Side-chain variants of a minibinder against a Ruminobacter HPt domain

The target was a Ruminobacter protein containing a histidine-containing phosphotransfer (HPt) domain, a type of module that relays phosphoryl groups in bacterial signalling. The site lay almost entirely on its helices and combined a hydrophobic patch with a stretch of polar and charged side chains.

Target sequence: MLIDKKELMFFLGDLGPEVLPSLIDVYLSDSENTIQKITDAVASGDYVSLAREVHTLKGVGSTYGATRIRELAVELDGRFKKGEELSELKSEIMQLIEVIRATNVEMRQIQSDVLEGKPV

Starting binder, a helical protein of 90 residues: SRELIIKLAQFFINVMRQLFGDFLDLAALESDPGLLADLRELFKSYIQSQENHARDILRKNFPDEPGDVQAAIDRVEEVRQELARRIDAN

Co-folded model of the target and the binder:
């Protein structure tokens, strides 16, 4: 699972089922913006914008329990700081995009379960 | 419900503080004044977006508690404004 539900409920569980679907909407909206920014940065060779987006994903991963996003973001952030070229990072960046997309699928399922009164 | 409103506002405040930390990390590495100026505007837009999310969610989810909602929105805005000032100072 790409979402650690224990971490998610640790940070968000006190908010309850009334508000959690709204917060998941925020996550999904921000995530789509991030995917678009990363995609555009790779296409244009904009290393600066790419590194900035990846750097912020560490906190997003921690906030929502998206452990695989956090792991990839930490690894890539370190490689950006070492000055590795975009051509050497491209496959890992594409992996990050696919993990973000897969995590969104999982988050949508969690939202559906909450709305239906199912345990998370 | 006042407790839940406060917790929701605090969630967005914490996200804005994380974003400010990210800004400081990136700003410390940036020596180009033009790129630093772009970084400031980017992160001010990020924390503005979080304030907008907080306002929208609070109003949507607590329509019958406008006083508590407005107080929470005001608190989120106060923190955003302070963080924006700190971004501009770095």
């Amino acid at each position: 699972m790409l979402i650690d539900k224990k971490e998610l409920m640790f940070f968000l569980g006190d908010l309850g089922p009334e508000v959690l679907p709204s917060l998941i909407d925020v996550y999904l909206s921000d995530s789509e913006n991030t995917i678009q920014k990363i995609t555009d940065a790779v296409a244009s060779g904009d290393y600066v914008s790419l590194a900035r987006e990846v750097h912020t994903l560490k906190g997003v991963g921690s906030t929502y329990g998206a452990t695989r996003i956090r792991e990839l973001a930490v690894e890539l952030d370190g490689r950006f700081k070492k000055g590795e070229e975009l051509s050497e990072l491209k496959s890992e960046i594409m992996q990050l995009i696919e993990v973000i997309r897969a995590t969104n699928v999982e988050m949508r399922q969690i939202q559906s379960d909450v709305l239906e009164g199912k345990p998370v | 419900s006042r407790e839940l409103i406060i917790k929701l506002a605090q969630f967005f405040i914490n996200v804005m503080r994380q974003l400010f930390g990210d800004f400081l990390d990136l700003a410390a590495l940036e020596s180009d004044p033009g790129l630093l100026a772009d970084l400031r505007e980017l992160f001010k837009s990020y924390i503005q977006s979080q304030e907008n999310h907080a306002r929208d969610i609070l109003r949507k989810n607590f329509p019958d508690e406008p006083g508590d909602v407005q107080a929470a929105i005001d608190r989120v805005e106060e923190v955003r404004q302070e963080l924006a000032r700190r971004i501009d100072a770095n």

All structures and effects on binding described here came from computation, and none was measured in an experiment.

The starting binder met the target mainly through its first two helices. On helix 1, binder L4, L8, F11 and F12 covered the patch formed by target L12, L15, V19, L23 and Y64, while binder D22, D25 and L26 lay against the region of target R52, H55 and T56. Helix 2 supplied hydrogen bonds to target S22, D30 and E53. Each mutant was made from the running best and compared with it, beginning with this design.

The first mutant combined Q50→K and I57→M on binder helix 2, and its interface was predicted to be far less stable. Binder Q50 had hydrogen-bonded to target D30, and lysine made a salt bridge there instead. Methionine lay against target S22, L23 and V26, as isoleucine had, while binder D22 lost contact with target T56. The damage could not be assigned to either mutation alone, and neither was kept.

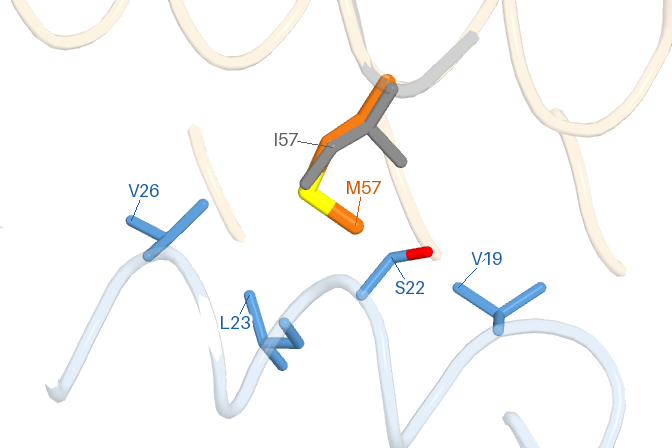
The binder's I57→M mutation is shown with the old side chain in gray, the new one in orange, and target V19, S22, L23 and V26 in blue. Here and below, any dashes link polar atoms that lie close in one sampled model; the text goes by what most predictions agree on, which may be fewer bonds.

For binding to the target, N61→H was computed to be strongly detrimental. Binder N61, at the end of helix 2, had formed a hydrogen bond with target S22. The larger histidine ring may not have fitted where the small amide did, but the mutant could not be placed reliably on the target, so this remained an inference. Asparagine stayed.

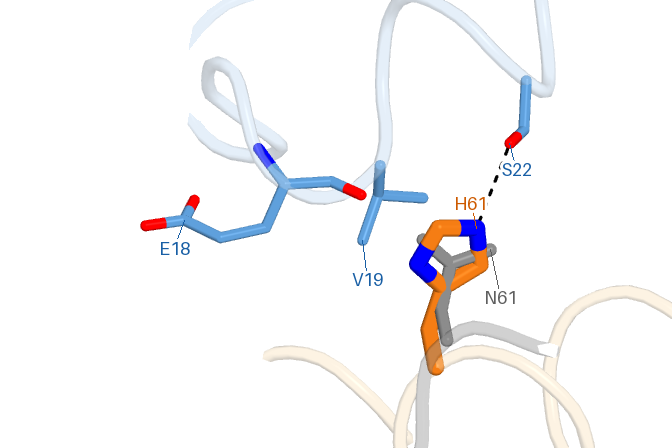
Binder N61→H is shown near target E18, V19 and S22.

After F11→L on helix 1, the predicted affinity was much lower. Binder F11 had rested among target L12, L23, T63 and Y64, and the mutant gave no dependable binding arrangement. Leucine is also hydrophobic, but it is smaller and lacks a flat ring, so it probably could not cover the same surface. Phenylalanine was retained.

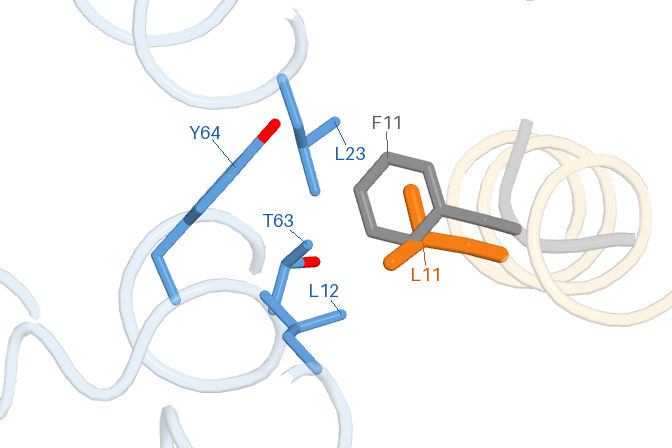
Binder F11→L is shown with target L12, L23, T63 and Y64.

The modelled interface after E78→G, on binder helix 3, was plausibly more stable. Neither glutamate nor glycine made a consistent contact with the target, so the contacts did not explain the gain. Glycine usually destabilizes helices, which made the result a poor basis for a general rule. The mutant became the running best, and G78 was carried forward.

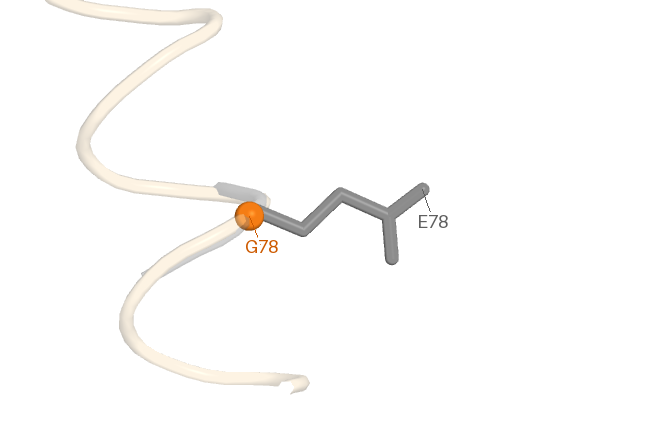
Binder E78→G is shown, with no target residue near enough to be drawn.

For predicted binding, H53→A on helix 2 was highly detrimental. Binder H53 had lain against target V26 and D30 and hydrogen-bonded to the aspartate, whereas alanine reached only the valine. The hydrogen bond from binder Q50 to target D30 also disappeared, as did the contact of binder N61 with target V19. Histidine, which was kept, seemed both to engage the target and to help position its neighbour.

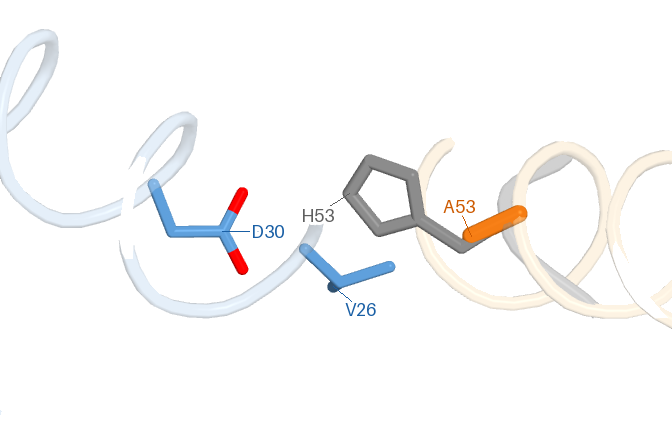
Binder H53→A is shown beside target V26 and D30.

After H53→R at the same position, the expected affinity was much lower. Arginine preserved contact with target V26 and formed a salt bridge with target D30. However, binder Q50 lost its hydrogen bond to that aspartate, and binder Q18 and I57 parted from target G59 and L23, respectively. With both a shorter and a longer side chain rejected, the size and geometry of histidine appeared to matter more than a complementary charge.

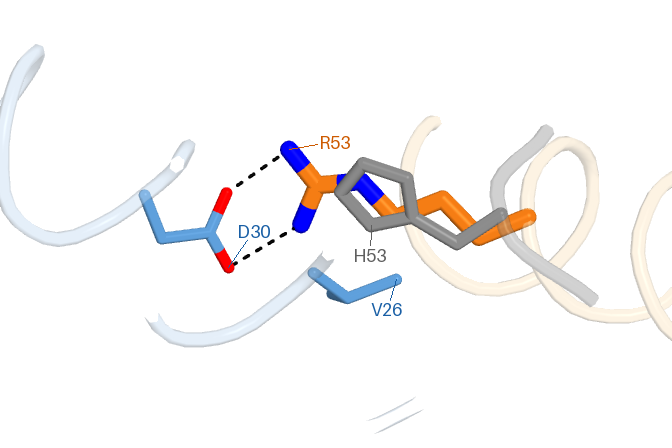
Binder H53→R is shown beside target V26 and D30.

The interface after D22→T on helix 1 was predicted to be far less stable. Binder D22 had sat against target H55 and T56, and no trustworthy model of the mutant complex emerged. Threonine removes the negative charge and branches close to the backbone, either of which might have disturbed the fit to this polar surface. The mutation was dropped.

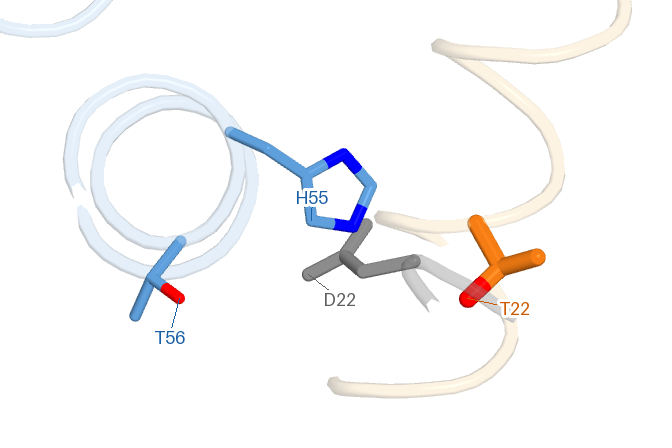
Binder D22→T is shown with target H55 and T56.

For binding, L26→Y on helix 1 was computed to be severely detrimental. Binder L26 had contacted target R52 and H55. Tyrosine stayed against target H55 and added hydrogen bonds to it, to target D77 and to the backbone of target A51. Yet it gave up target R52, while binder D22 lost target T56 and binder Q50 lost its hydrogen bond to target D30. Accommodating the ring may have shifted the binder at a cost that the new bonds could not repay, and leucine remained.

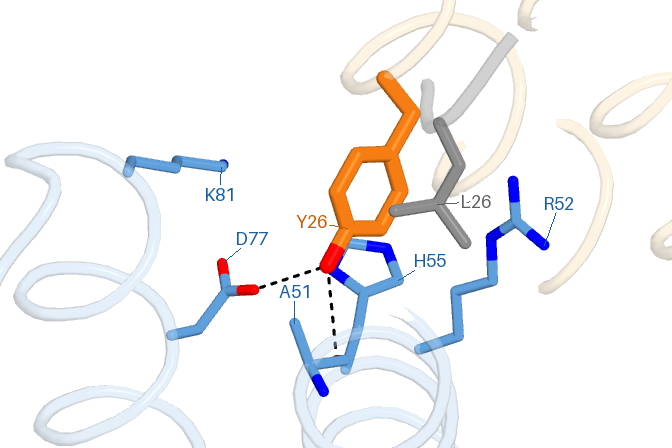
Binder L26→Y is shown among target A51, R52, H55, D77 and K81.

After F12→W on helix 1, the computed affinity fell sharply. In the running best, binder F12 pressed against target L23 and V26, a good chemical match for a nonpolar ring. The mutant's position on the target was uncertain, but the bulkier indole may simply have lacked room. It was not carried forward.

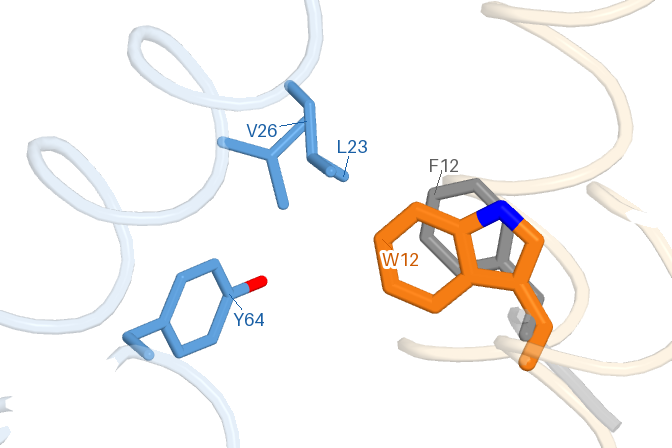
Binder F12→W is shown with target L23, V26 and Y64.

The interface after the paired mutations F12→M and Y46→W was predicted to be much less stable. The first removed the binder ring lying on target L23 and V26, and the second removed a helix 2 hydroxyl suited to hydrogen-bonding with its partner, target E53. Without a reliable structure for the mutant, and with both changes made at once, the cause stayed unresolved. Both were discarded.

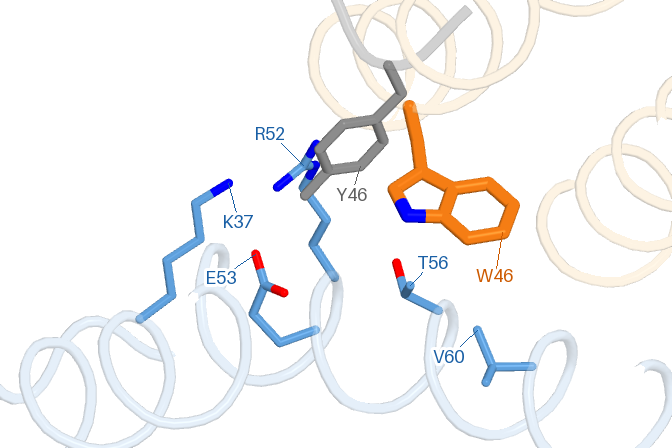
Binder Y46→W is shown with target K37, R52, E53, T56 and V60.

N61→H was then tried in the design carrying G78, and for predicted binding it was again strongly detrimental. Here binder N61 touched target V19 as well as hydrogen-bonding to target S22, and histidine once more left the binding arrangement undefined. The same result in two backgrounds supported a preference for the compact amide, which was retained.

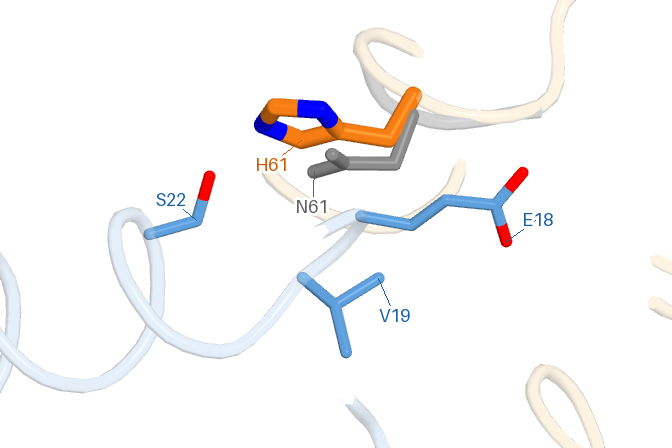
Binder N61→H is overlaid on the earlier design's pose, near target E18, V19 and S22.

After D22→L, the predicted affinity was far lower. Leucine resembles aspartate in its branching but is nonpolar, and the mutant had no credible placement from which to read contacts. Since threonine had also fared badly, the binder's carboxylate itself probably suited the surroundings of target H55 and T56. Aspartate stayed in place.

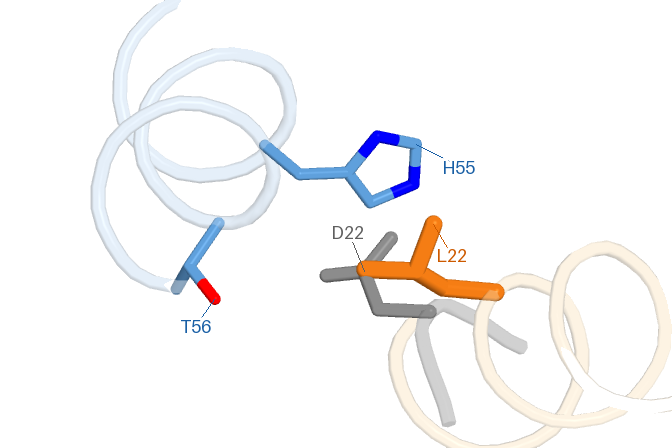
Binder D22→L is shown with target H55 and T56.

The modelled interface after L29→Q together with Q50→N was far less stable. Binder L29, on helix 1, had only grazed target K81, while binder Q50 had hydrogen-bonded to target D30. Asparagine is one methylene shorter than glutamine and might have fallen short of its partner. However, the complex could not be modelled with confidence and the loss of leucine could also have contributed. Neither mutation was kept.

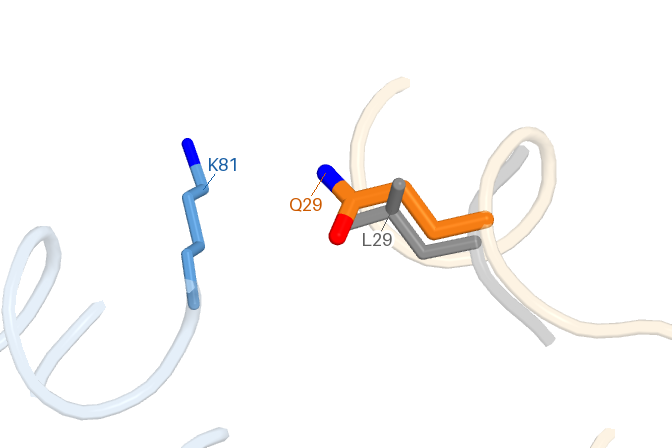
Binder L29→Q is overlaid on the earlier design's pose, beside target K81.

For binding, Q50→H alone was predicted to be detrimental. Histidine made only marginal contact with target D30 in place of glutamine's hydrogen bond, and binder D22 came away from target T56. The rigid ring presumably could not present a donor where the flexible amide had. The running best was unchanged.

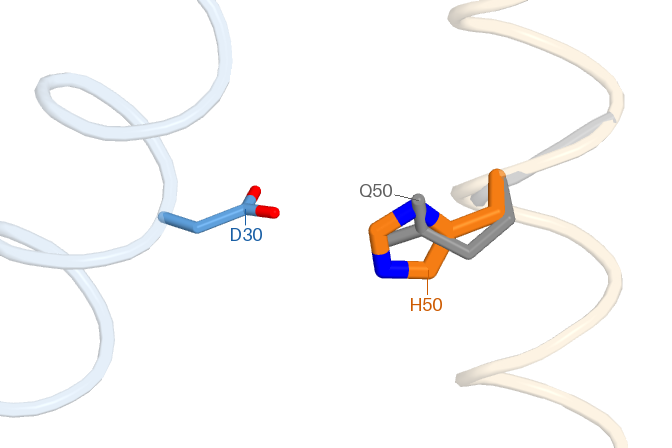
Binder Q50→H is shown next to target D30.

After I57→V on helix 2, the predicted affinity was higher. Binder I57 had touched target S22, L23 and V26, whereas valine touched only the serine, so added contact could not account for the gain. Removing one carbon while keeping a branched, nonpolar side chain may have relieved crowding between the helices. This mutant, carrying V57 and G78, became the running best.

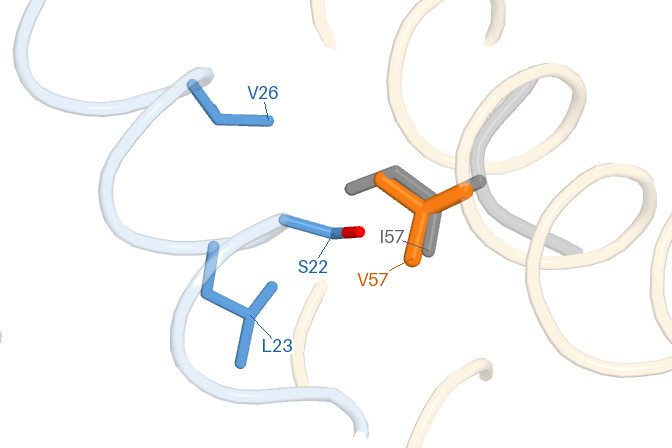
Binder I57→V is shown with target S22, L23 and V26.

The interface after Q50→R was computed to be far less stable. Arginine replaced the hydrogen bond to target D30 with a salt bridge, but binder F12 lost target V26, binder D22 lost target T56, and binder Y46 lost a hydrogen bond that it made to target K37 in the running best. As with arginine at binder position 53, forming the ion pair seemed to compromise the fit elsewhere. Glutamine was kept.

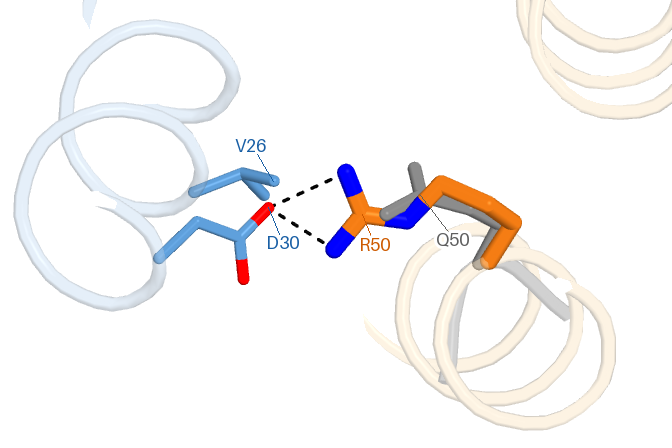
Binder Q50→R is shown with target V26 and D30.

For predicted binding, D38→Q on helix 2 was essentially neutral. Both side chains merely brushed target R52, suggesting that the binder's negative charge contributed little at this peripheral position. The mutation was not carried forward.

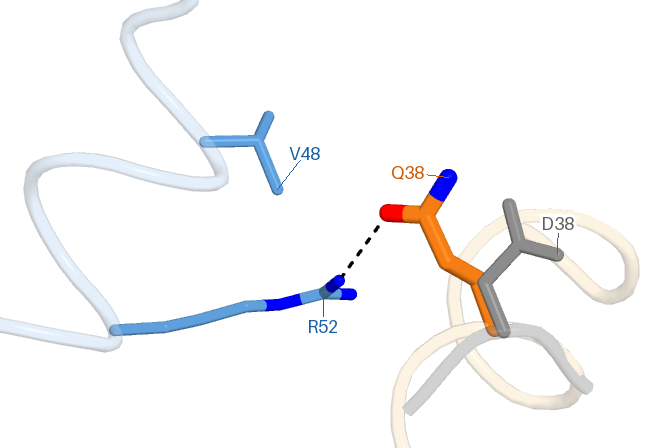
Binder D38→Q is shown near target V48 and R52.

After F43→M and Y46→K, both on helix 2, the expected affinity was higher. Methionine lay against target T56, as phenylalanine had. Lysine exchanged tyrosine's hydrogen bonds to target K37 and E53 for a salt bridge with that glutamate and a contact with target T56, although it also brought a positive charge close to target K37. Farther away, binder L8 gained contact with target V19. The salt bridge may have outweighed the repulsion, but neither mutation was tested alone, so the credit belonged to the pair. Both entered the running best.

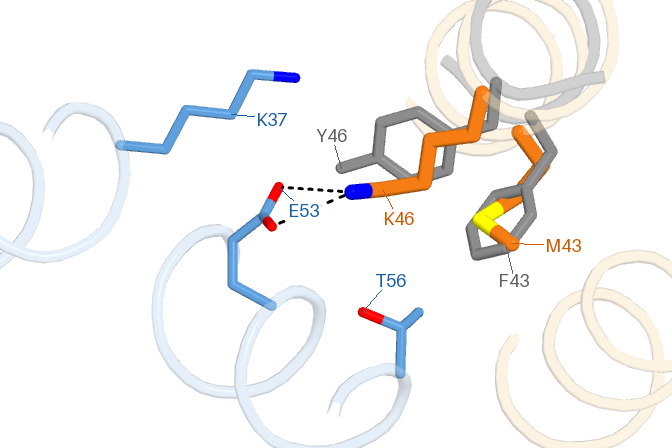
Binder Y46→K and F43→M are shown with target K37, E53 and T56.

The modelled interface after L26→V on binder helix 1 was plausibly less stable. Valine still touched target H55 but no longer reached target R52, and neighbouring binder D25 lost its packing against target H55. Tyrosine had also given up the arginine, so leucine probably had the shape needed to span both target residues, and it was retained.

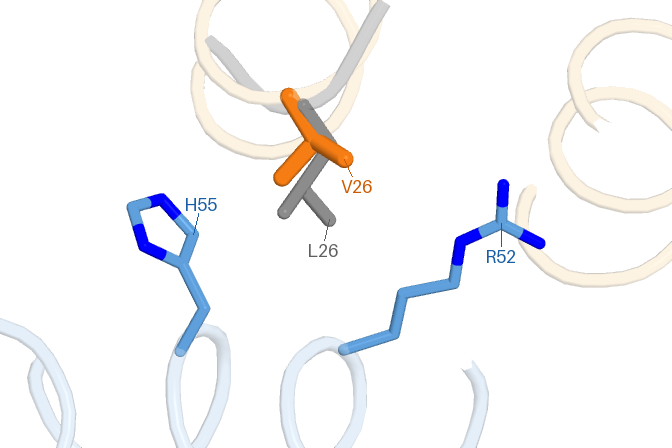
Binder L26→V is shown beside target R52 and H55.

The best design overall therefore carried F43→M, Y46→K, I57→V and E78→G. It was predicted to bind far better than the starting design, and its interface was modelled with confidence.

Final binder sequence: SRELIIKLAQFFINVMRQLFGDFLDLAALESDPGLLADLRELMKSKIQSQENHARDVLRKNFPDEPGDVQAAIDRVEGVRQELARRIDAN

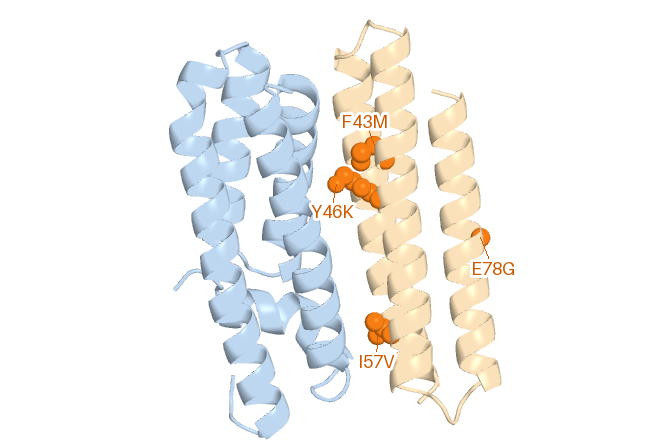
The whole final complex is shown with the target in pale blue, the binder in pale orange, and the side chains that differ from the start as orange spheres.

Taken together, the predictions favored a closely fitted nonpolar face over the target's hydrophobic patch. Binder L4, L8 and F62 lay there, along with F11 and F12, where phenylalanine was preferred to a smaller leucine and a larger tryptophan, respectively. At the edge of the patch, target S22 was best served by a small valine at binder position 57 and an asparagine at 61.

On the polar part of the site, the predictions favored binder Q50 and H53 as hydrogen-bond partners for target D30, binder D22 against target H55 and T56, and binder L26 across target R52 and H55. Binder M43 and K46 were favored as a pair near target T56 and E53, and binder G78 was favored without an evident structural reason. The changes to avoid were arginine opposite target D30, removal of the carboxylate at binder position 22, and bulkier rings at binder positions 12, 26 and 61. A new salt bridge or hydrogen bond was not favored when it came at the expense of contacts elsewhere in the interface.